# An antibody Fv against 4a-hydroxytetrahydrobiopterin dehydratase

The target is 4a-hydroxytetrahydrobiopterin dehydratase from Chloroflexota.

Target sequence: MHSLWKQSCDRLNRKSIPMSEEELVDIAKLLPTWRIECFENARTIRKVFNFDSSIIASLFVQKLSDIQDEENHHAKITIDGKKVDVIWWTHLFNNLHRNDFVMAAKTDFLYLGIPGRA

Starting Fv: VH: EVQLVESGGGLVKPGGSLRLSCAASGFTFSSYWMHWVRQTPEKRLEWVATIDQDGSEKYFPDSVKGRFTISRDNAKNSLYLQMNSLRAEDTAVYYCARGGGERGHGLTRGMDVWGQGTTVTVSS VL: DIVMTQTPLSLSVTPGQPASISCKSSQRLKGRFRLTFYNWYLQKPGQSPQLLIYYDEFRASGVPDRFSGSGSGTDFTLKISRVEAEDVGVYYCMQLTPPLITFGGGTKVEIK

Computed backbone of the complex, before any changes:
């Protein structure tokens, strides 16, 4: 398993910049199941997670909420029955930062461990 | 039919070394994270070491870090624990345990198969 | 360092009655909530530990539904809805704060 999920998010400020296209290409190879797409005028990464029940989906979101608070970085999360749609981006830039890929890797770590994933 | 069998325990003096082995059978050993957990004479359980499927990730508590090494030989379905600079507080029954495998993260699925244990006694 | 406190240290239970075991973590001492997962193990007399509950609330294969795990943050509970004679032994909670693993001190459960 790649170690990206063990990393911490960087603290961002006004001088922080989004990822270069070269950096984005390299890091995206580590997370091939995430799609890069535009959402509400931001470049984002997005993945839909499937579960056997809405109860398991809720547990996944609860754990993801804990990670978001710990790292002080938050996704758009939509629960639709047994599916959870997760969108990461850095609001400061309306674009992608390395933090978004760190959080996506942590999201995958949560999903891989949960019983009852589809 | 899934089995883990530990061996290599014994009596050793403080400062000494000992190597434990764990033989696995009945499952695809190379697909699973593996652990060592010890049980003290006071019956406390203490995690000792973890190794991923190919040995690229190894984790230890501070109490044994730098003294113990974990390794595996997937061709021989074997897990090893090298214990150096042994102390009296390392006296315990040492279990090998199977973590998570092929369809989940090895850390979050618990330790679902345990061996019978091998006894290590560190005494002057 | 994470310290896990299990209560009670022992239980004497009439067969058919419920039992509840609590596990509390010192993780809050860092001033931050960290990602955690809880397991429960039973060690019957003369046996190796066996997994009962993992990922906070999921029963391992073959574990009866009278066992349930619940909780949040630093406080987790194992409940046995009706204790049977085969449930005798020492129960251990375990916290995973990846990659670190910490066991509780154990709770002995006896019949009577």
């Amino acid at each position: 398993m790649h170690s990206l999920w063990k990393q911490s998010c960087d603290r961002l400020n006004r001088k922080s910049i989004p990822m270069s296209e070269e950096e984005l290409v390299d890091i995206a190879k580590l997370l091939p199941t995430w799609r890069i797409e535009c959402f509400e005028n931001a470049r984002t990464i997005r993945k839909v997670f499937n579960f056997d029940s809405s109860i398991i989906a809720s547990l996944f979101v609860q754990k993801l909420s804990d990670i978001q608070d710990e790292e002080n970085h938050h996704a758009k999360i939509t629960i639709d029955g047994k599916k959870v749609d997760v969108i990461w981006w850095t609001h400061l830039f309306n674009n992608l930062h390395r933090n978004d890929f760190v959080m996506a890797a942590k999201t995958d770590f949560l999903y891989l461990g949960i019983p009852g994933r589809a | 039919e899934v089995q883990l069998v530990e061996s290599g325990g014994g009596l050793v003096k403080p400062g000494g070394s000992l190597r434990l082995s764990c033989a696995a059978s009945g499952f695809t050993f190379s697909s699973y994270w593996m652990h060592w957990v010890r049980q003290t004479p006071e019956k406390r359980l203490e995690w000792v070491a973890t190794i991923d499927q190919d040995g690229s990730e190894k984790y230890f508590p501070d109490s044994v870090k730098g003294r113990f090494t974990i390794s595996r030989d997937n061709a021989k379905n074997s897990l090893y624990l090298q214990m150096n600079s042994l102390r009296a507080e390392d006296t315990a029954v040492y279990y090998c345990a199977r973590g998570g495998g092929e369809r989940g993260h090895g850390l979050t699925r618990g330790m679902d198969v345990w061996g019978q244990g091998t006894t290590v006694t560190v005494s002057s | 360092d994470i310290v896990m406190t299990q209560t009670p240290l022992s239980l004497s239970v009439t067969p058919g009655q419920p039992a509840s075991i609590s596990c509390k973590s010192s993780q809050r001492l860092k001033g931050r909530f960290r990602l955690t997962f809880y397991n429960w193990y039973l060690q019957k007399p003369g046996q190796s530990p066996q997994l009962l509950i993992y990922y906070d609330e999921f029963r391992a294969s073959g574990v009866p539904d009278r066992f349930s795990g619940s909780g949040s943050g630093t406080d987790f509970t194992l409940k046995i809805s009706r204790v049977e004679a085969e449930d005798v032994g020492v129960y251990y909670c375990m916290q995973l704060t990846p990659p670190l693993i910490t066991f509780g001190g154990g709770t002995k459960v006896e019949i009577k």

All structures and binding outcomes here are computed predictions, not measurements.

## CDR-L1 and CDR-L2 against the target's helices

The first mutant is L:Arg32Asn + L:Tyr55Ile (H: and L: mark the binder's heavy and light chains, each numbered sequentially; target residues have no prefix). L:Arg32 hydrogen-bonds to the backbone of Glu70. L:Tyr55 lies against Leu59, Lys63, Gly113, Ile114 and Pro115, and hydrogen-bonds to the backbone of Leu110.

The binder bearing this pair is predicted to underperform its parent, the best design so far, and is set aside. It has no reliable modelled pose. Isoleucine lacks tyrosine's broad ring and hydroxyl, and asparagine lacks arginine's reach, so either could be responsible.

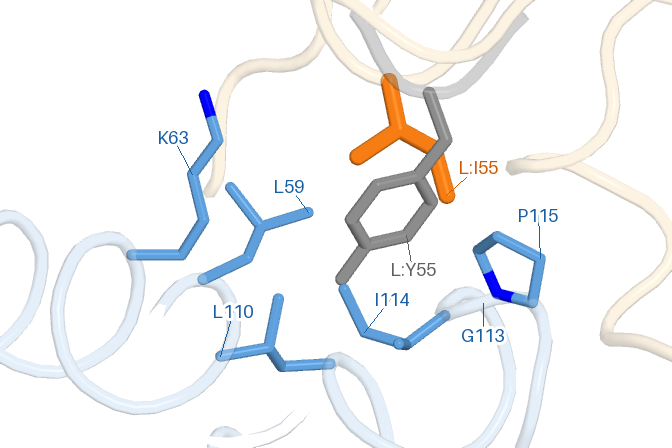
L:Tyr55Ile, with the old side chain gray, the new one orange, and target residues including Leu59, Lys63, Leu110 and Pro115 blue. Only one of the repeated predictions is pictured each time, with dashes for its possible hydrogen bonds; the description keeps to bonds found in a majority of the models.

L:Leu35Arg changes a CDR-L1 leucine that nestles against Lys63, Ile67 and Leu110. The prediction marks this as a far worse binder, with no trustworthy placement on the target. A long, positively charged side chain probably fits poorly among hydrophobic groups and beside a lysine.

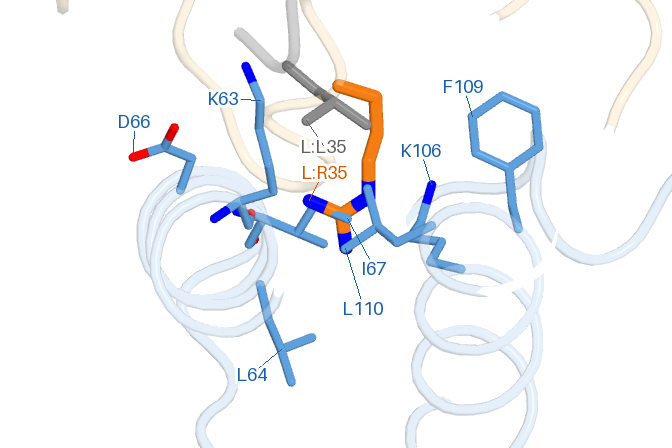
L:Leu35Arg laid onto the parent's pose, with target residues including Lys63, Ile67 and Leu110.

## CDR-H3 and the target's C-terminal stretch

H:Gly110Tyr puts a large ring at a position with no stable target contact. Predicted binding drops sharply, and no dependable pose emerges. Contacts do not explain this, though the loop may need glycine's small size or backbone freedom.

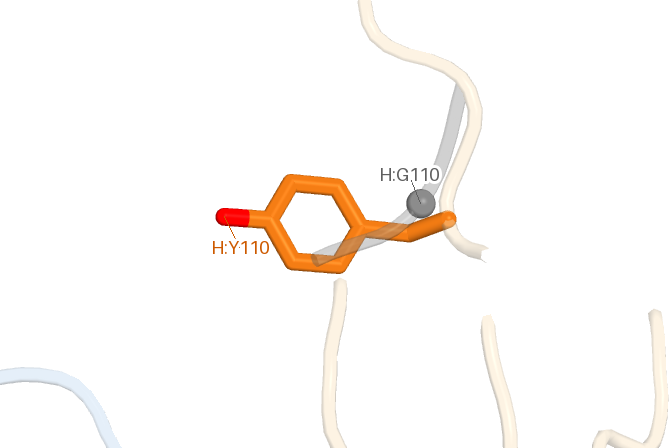
H:Gly110Tyr laid onto the parent's pose, with no target residue near enough to draw.

H:Arg109Trp replaces an arginine that hydrogen-bonds to the backbone of Gly113 and Ile114 while sitting near the like charge of Arg117. The mutant's affinity is estimated to be lower than the parent's, and its contacts are uncertain. Any relief from charge repulsion seems to be outweighed by losing a flexible hydrogen-bond donor.

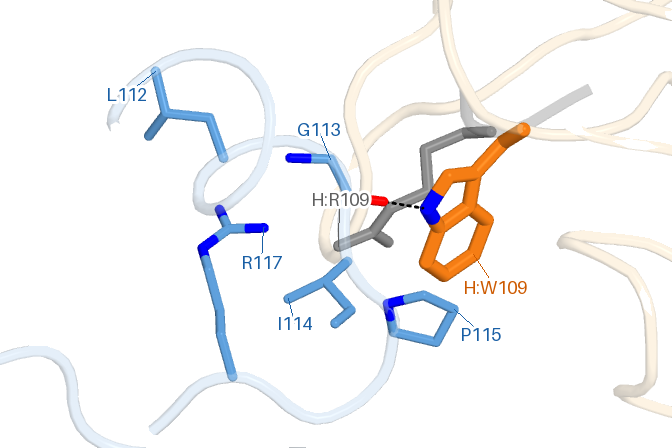
H:Arg109Trp with target Gly113, Ile114, Pro115 and Arg117.

H:Arg103Asp + L:Thr36Ile alters residues that hydrogen-bond through their own backbones, to Arg117 and Lys63 respectively. This binder is predicted to fall short of the parent and cannot be placed reliably. Backbone bonds can survive a side-chain swap, so the old contacts offer no clear reason, and neither substitution can be blamed alone.

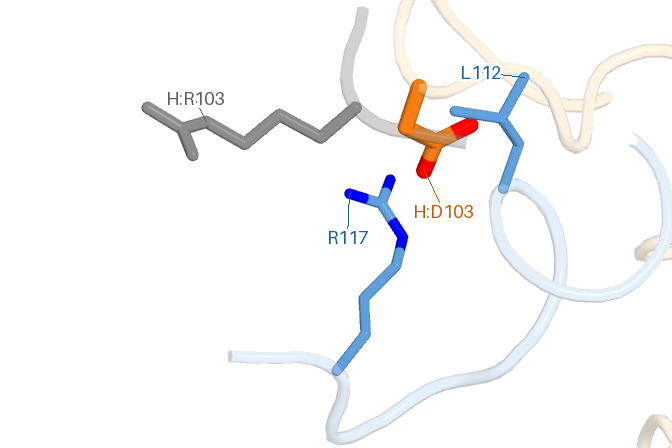
H:Arg103Asp laid onto the parent's pose, with target Leu112 and Arg117.

H:Arg109His tries a smaller, polar ring in place of the arginine that reaches the backbone of Gly113 and Ile114. By the prediction, this is probably a worse binder, and its pose is unresolved. Histidine and tryptophan can both donate a hydrogen bond, so their shared result suggests that arginine's length or its guanidinium group matters.

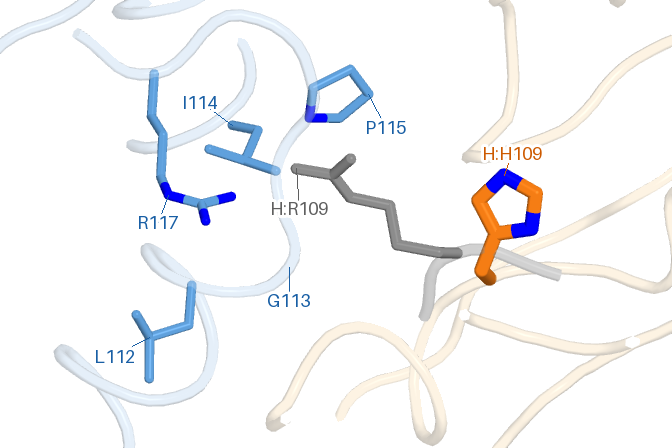
H:Arg109His with target Gly113, Ile114, Pro115 and Arg117.

H:His105Phe exchanges a ring that rests on Met1 and Phe109, at a residue whose backbone hydrogen-bonds to that of Leu112. Modelled binding goes down, with no convincing pose to inspect. The site may prefer histidine's smaller, polar ring to a purely hydrophobic one. The starting design remains the parent.

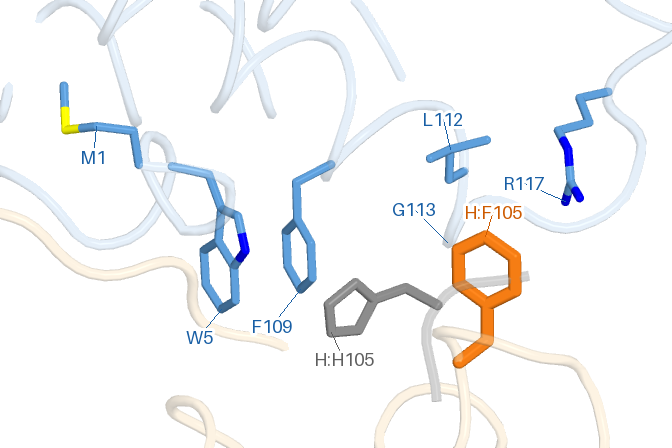
H:His105Phe with target residues including Met1, Phe109 and Leu112.

## The light chain around target Leu59 and Lys63

L:Glu57Val changes a CDR-L2 glutamate that only grazes Leu59. The mutant's affinity is estimated to be far higher than the parent's, and it becomes the new parent.

Valine also only grazes Leu59, so added contact does not explain the gain. One possibility is that a carboxylate is costly beside a hydrophobic surface, where binding takes away some of its water. A residue with little contact can still matter greatly.

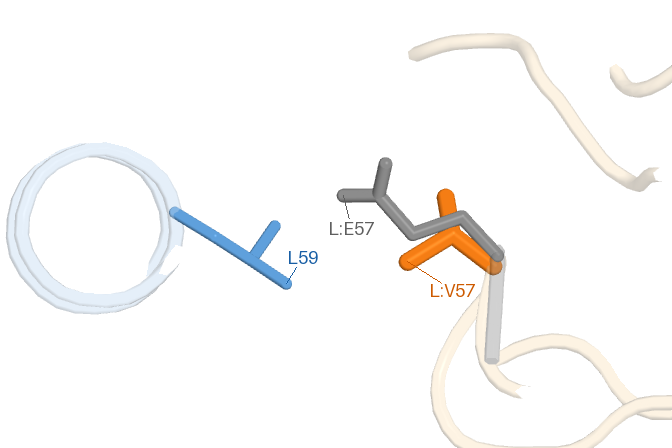
L:Glu57Val with target Leu59.

L:Thr36Val + L:Val57Ile changes the threonine whose backbone bonds to Lys63 and lengthens the valine that brushes Leu59. The binder bearing both is predicted to outperform the parent, and both are carried forward.

L:Val36 keeps the backbone bond, and L:Ile57 now packs against Leu59, while H:Arg109 loses its bond to the Ile114 backbone. The fuller hydrophobic contact is a plausible source of the gain, but the pair does not isolate it.

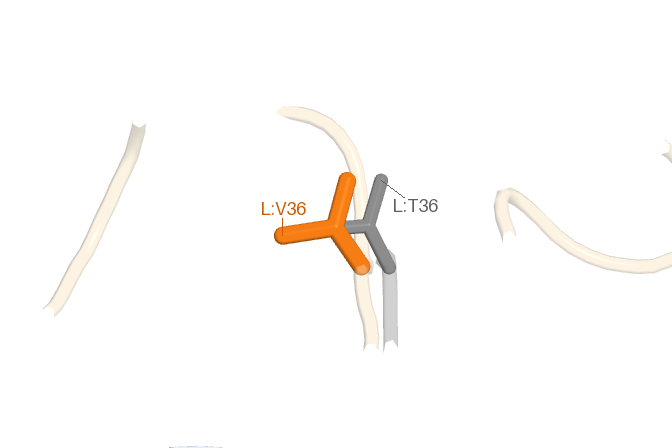
L:Thr36Val, with no target residue near enough to draw.

L:Tyr55Gly removes a side chain that, in this parent, touches Leu59, Lys63, Gly113 and Ile114 and hydrogen-bonds to the Leu110 backbone. The computed verdict is a far worse binder.

Glycine retains only a glancing contact with Leu59. Elsewhere, H:Thr108 gains contact with Gly113 and L:Leu35 with Phe109, while L:Phe37 loses Phe109 and L:Phe58 loses Ile114. This single substitution shows the tyrosine's importance to the prediction, probably because its ring bridges the Leu59 helix and the C-terminal stretch.

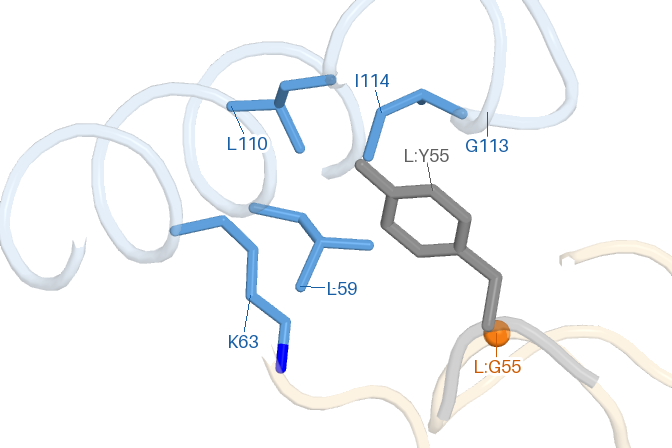
L:Tyr55Gly with target Leu59, Lys63, Leu110, Gly113 and Ile114.

L:Phe37Tyr adds a hydroxyl to a CDR-L1 ring that sits against Lys63, Phe109 and Leu110. Predicted binding stays about level, and the parent is kept.

The tyrosine merely skims Lys63. H:Thr108 shifts from Phe109 to Gly113, L:Leu35 leaves Ile67, and H:Glu57 loses its salt bridge with Lys6. So much change for so little effect suggests that these contacts are dispensable or compensated.

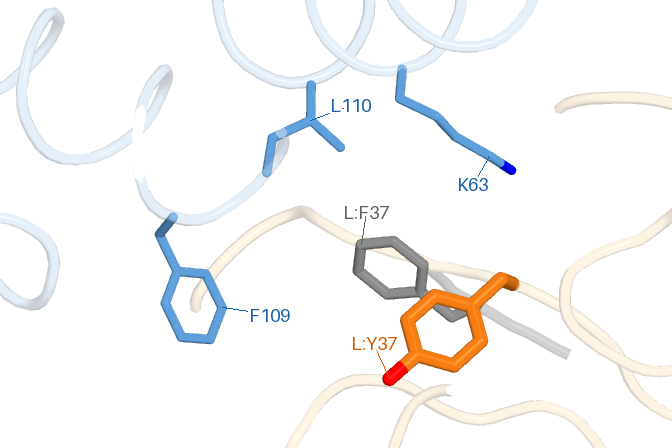
L:Phe37Tyr with target Lys63, Phe109 and Leu110.

L:Phe37Met + L:Tyr55His replaces both of those aromatic residues, which share Lys63 and Leu110 as partners. Affinity is estimated to be far below the parent's, and the complex has no well-defined pose. Histidine may cover too little of the tyrosine's site, consistent with the glycine result, but methionine could contribute too.

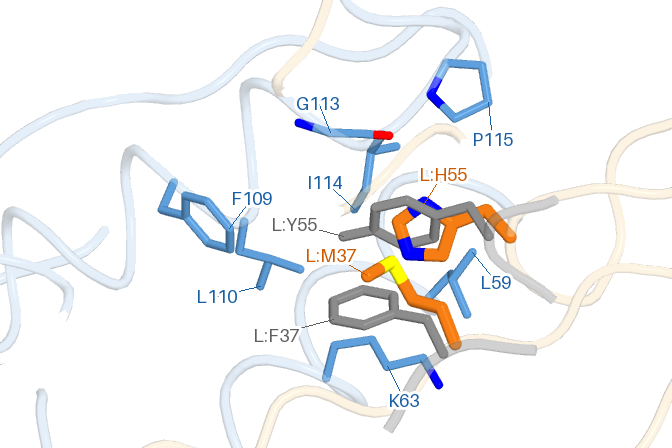
L:Phe37Met + L:Tyr55His with target residues including Leu59, Lys63, Phe109 and Leu110.

L:Asp56Asn + L:Pro98Gly changes a CDR-L2 aspartate that forms a salt bridge with Lys63 and a CDR-L3 proline that leans on Trp5 and Phe109. This binder is predicted to trail the parent by a wide margin, and its new contacts cannot be assigned. Asparagine cannot supply the negative charge, while glycine gives up proline's surface and rigidity. Either or both could account for the loss.

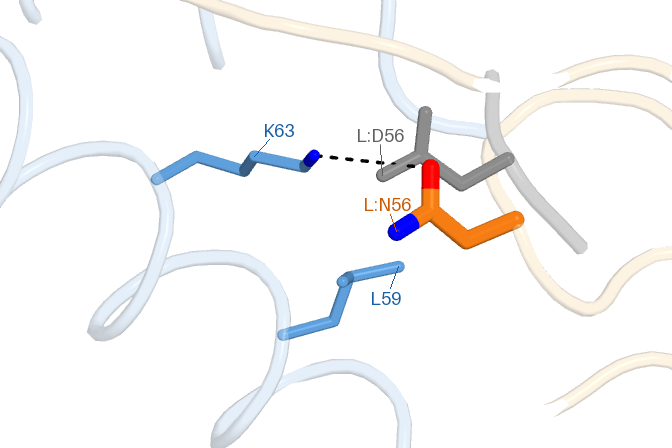
L:Asp56Asn with target Leu59 and Lys63.

## Backbone contacts in CDR-H3 and CDR-L1

H:Arg103Asp + L:Val36Thr reverses the charge of the residue whose backbone bonds to Arg117 and restores threonine where the backbone bonds to Lys63. The prediction points to a better binder, and both substitutions are kept.

H:Asp103 has no persistent target contact, and L:Thr36 preserves the backbone bond. H:His105 gains packing with Gly113 and L:Asp56 with Leu59, while H:Thr108 and L:Phe37 lose Phe109 and L:Leu35 loses Leu110. Less positive charge near Arg117 might help, yet the same aspartate fares worse with L:Ile36 in the starting design. The difference may lie in the partner substitution or the parent, so neither change earns sole credit.

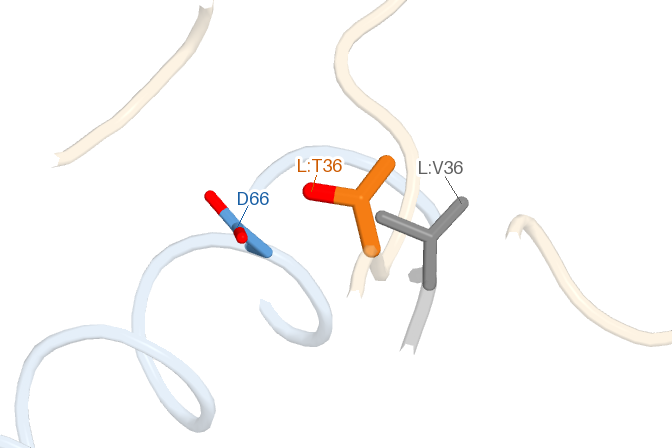
L:Val36Thr with target Asp66.

## The interface as a whole

This last mutant is the best design overall and is predicted to bind far better than the start. Its net changes are H:Arg103Asp + L:Glu57Ile.

Final Fv: VH: EVQLVESGGGLVKPGGSLRLSCAASGFTFSSYWMHWVRQTPEKRLEWVATIDQDGSEKYFPDSVKGRFTISRDNAKNSLYLQMNSLRAEDTAVYYCARGGGEDGHGLTRGMDVWGQGTTVTVSS VL: DIVMTQTPLSLSVTPGQPASISCKSSQRLKGRFRLTFYNWYLQKPGQSPQLLIYYDIFRASGVPDRFSGSGSGTDFTLKISRVEAEDVGVYYCMQLTPPLITFGGGTKVEIK

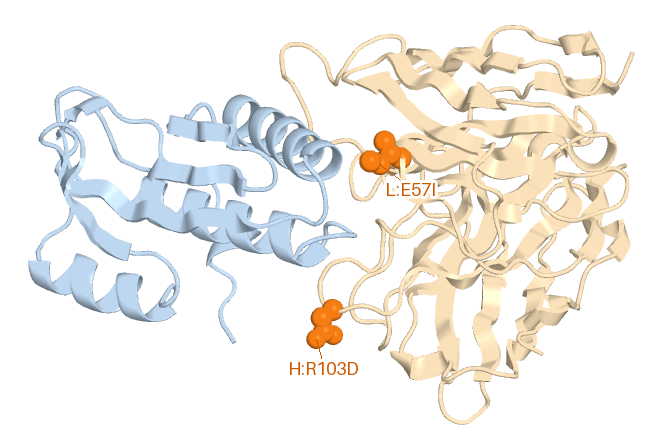
The final complex, with the target pale blue, the binder pale orange, and side chains that differ from the start as orange spheres.

In the confidently modelled final interface, CDR-L2 gathers around Leu59 and Lys63. The predictions favor the broad ring of L:Tyr55 and a branched hydrophobic residue such as L:Ile57, the position where replacing glutamate gives the clearest gain. L:Asp56 pairs with Lys63 and looks worth keeping, although it is never changed alone. L:Phe58, which is not varied, covers Ile56, Leu59 and Pro115.

In CDR-L1, the predictions favor hydrophobic L:Leu35 against Lys63 and Ile67, and they accept tyrosine in place of L:Phe37. L:Arg32 and L:Arg34 engage Glu70 through a hydrogen bond and a salt bridge, though their individual worth is untested. In CDR-H3, they favor the small polar ring of H:His105, the long hydrogen-bond donor H:Arg109 and the compact H:Gly110. H:Asp103 is supported only together with L:Thr36.

The predictions argue against glutamate at light-chain position 57, arginine in place of L:Leu35, and shrinking L:Tyr55. In the heavy chain, they disfavor phenylalanine in place of H:His105 and aromatic rings in place of H:Arg109 or H:Gly110.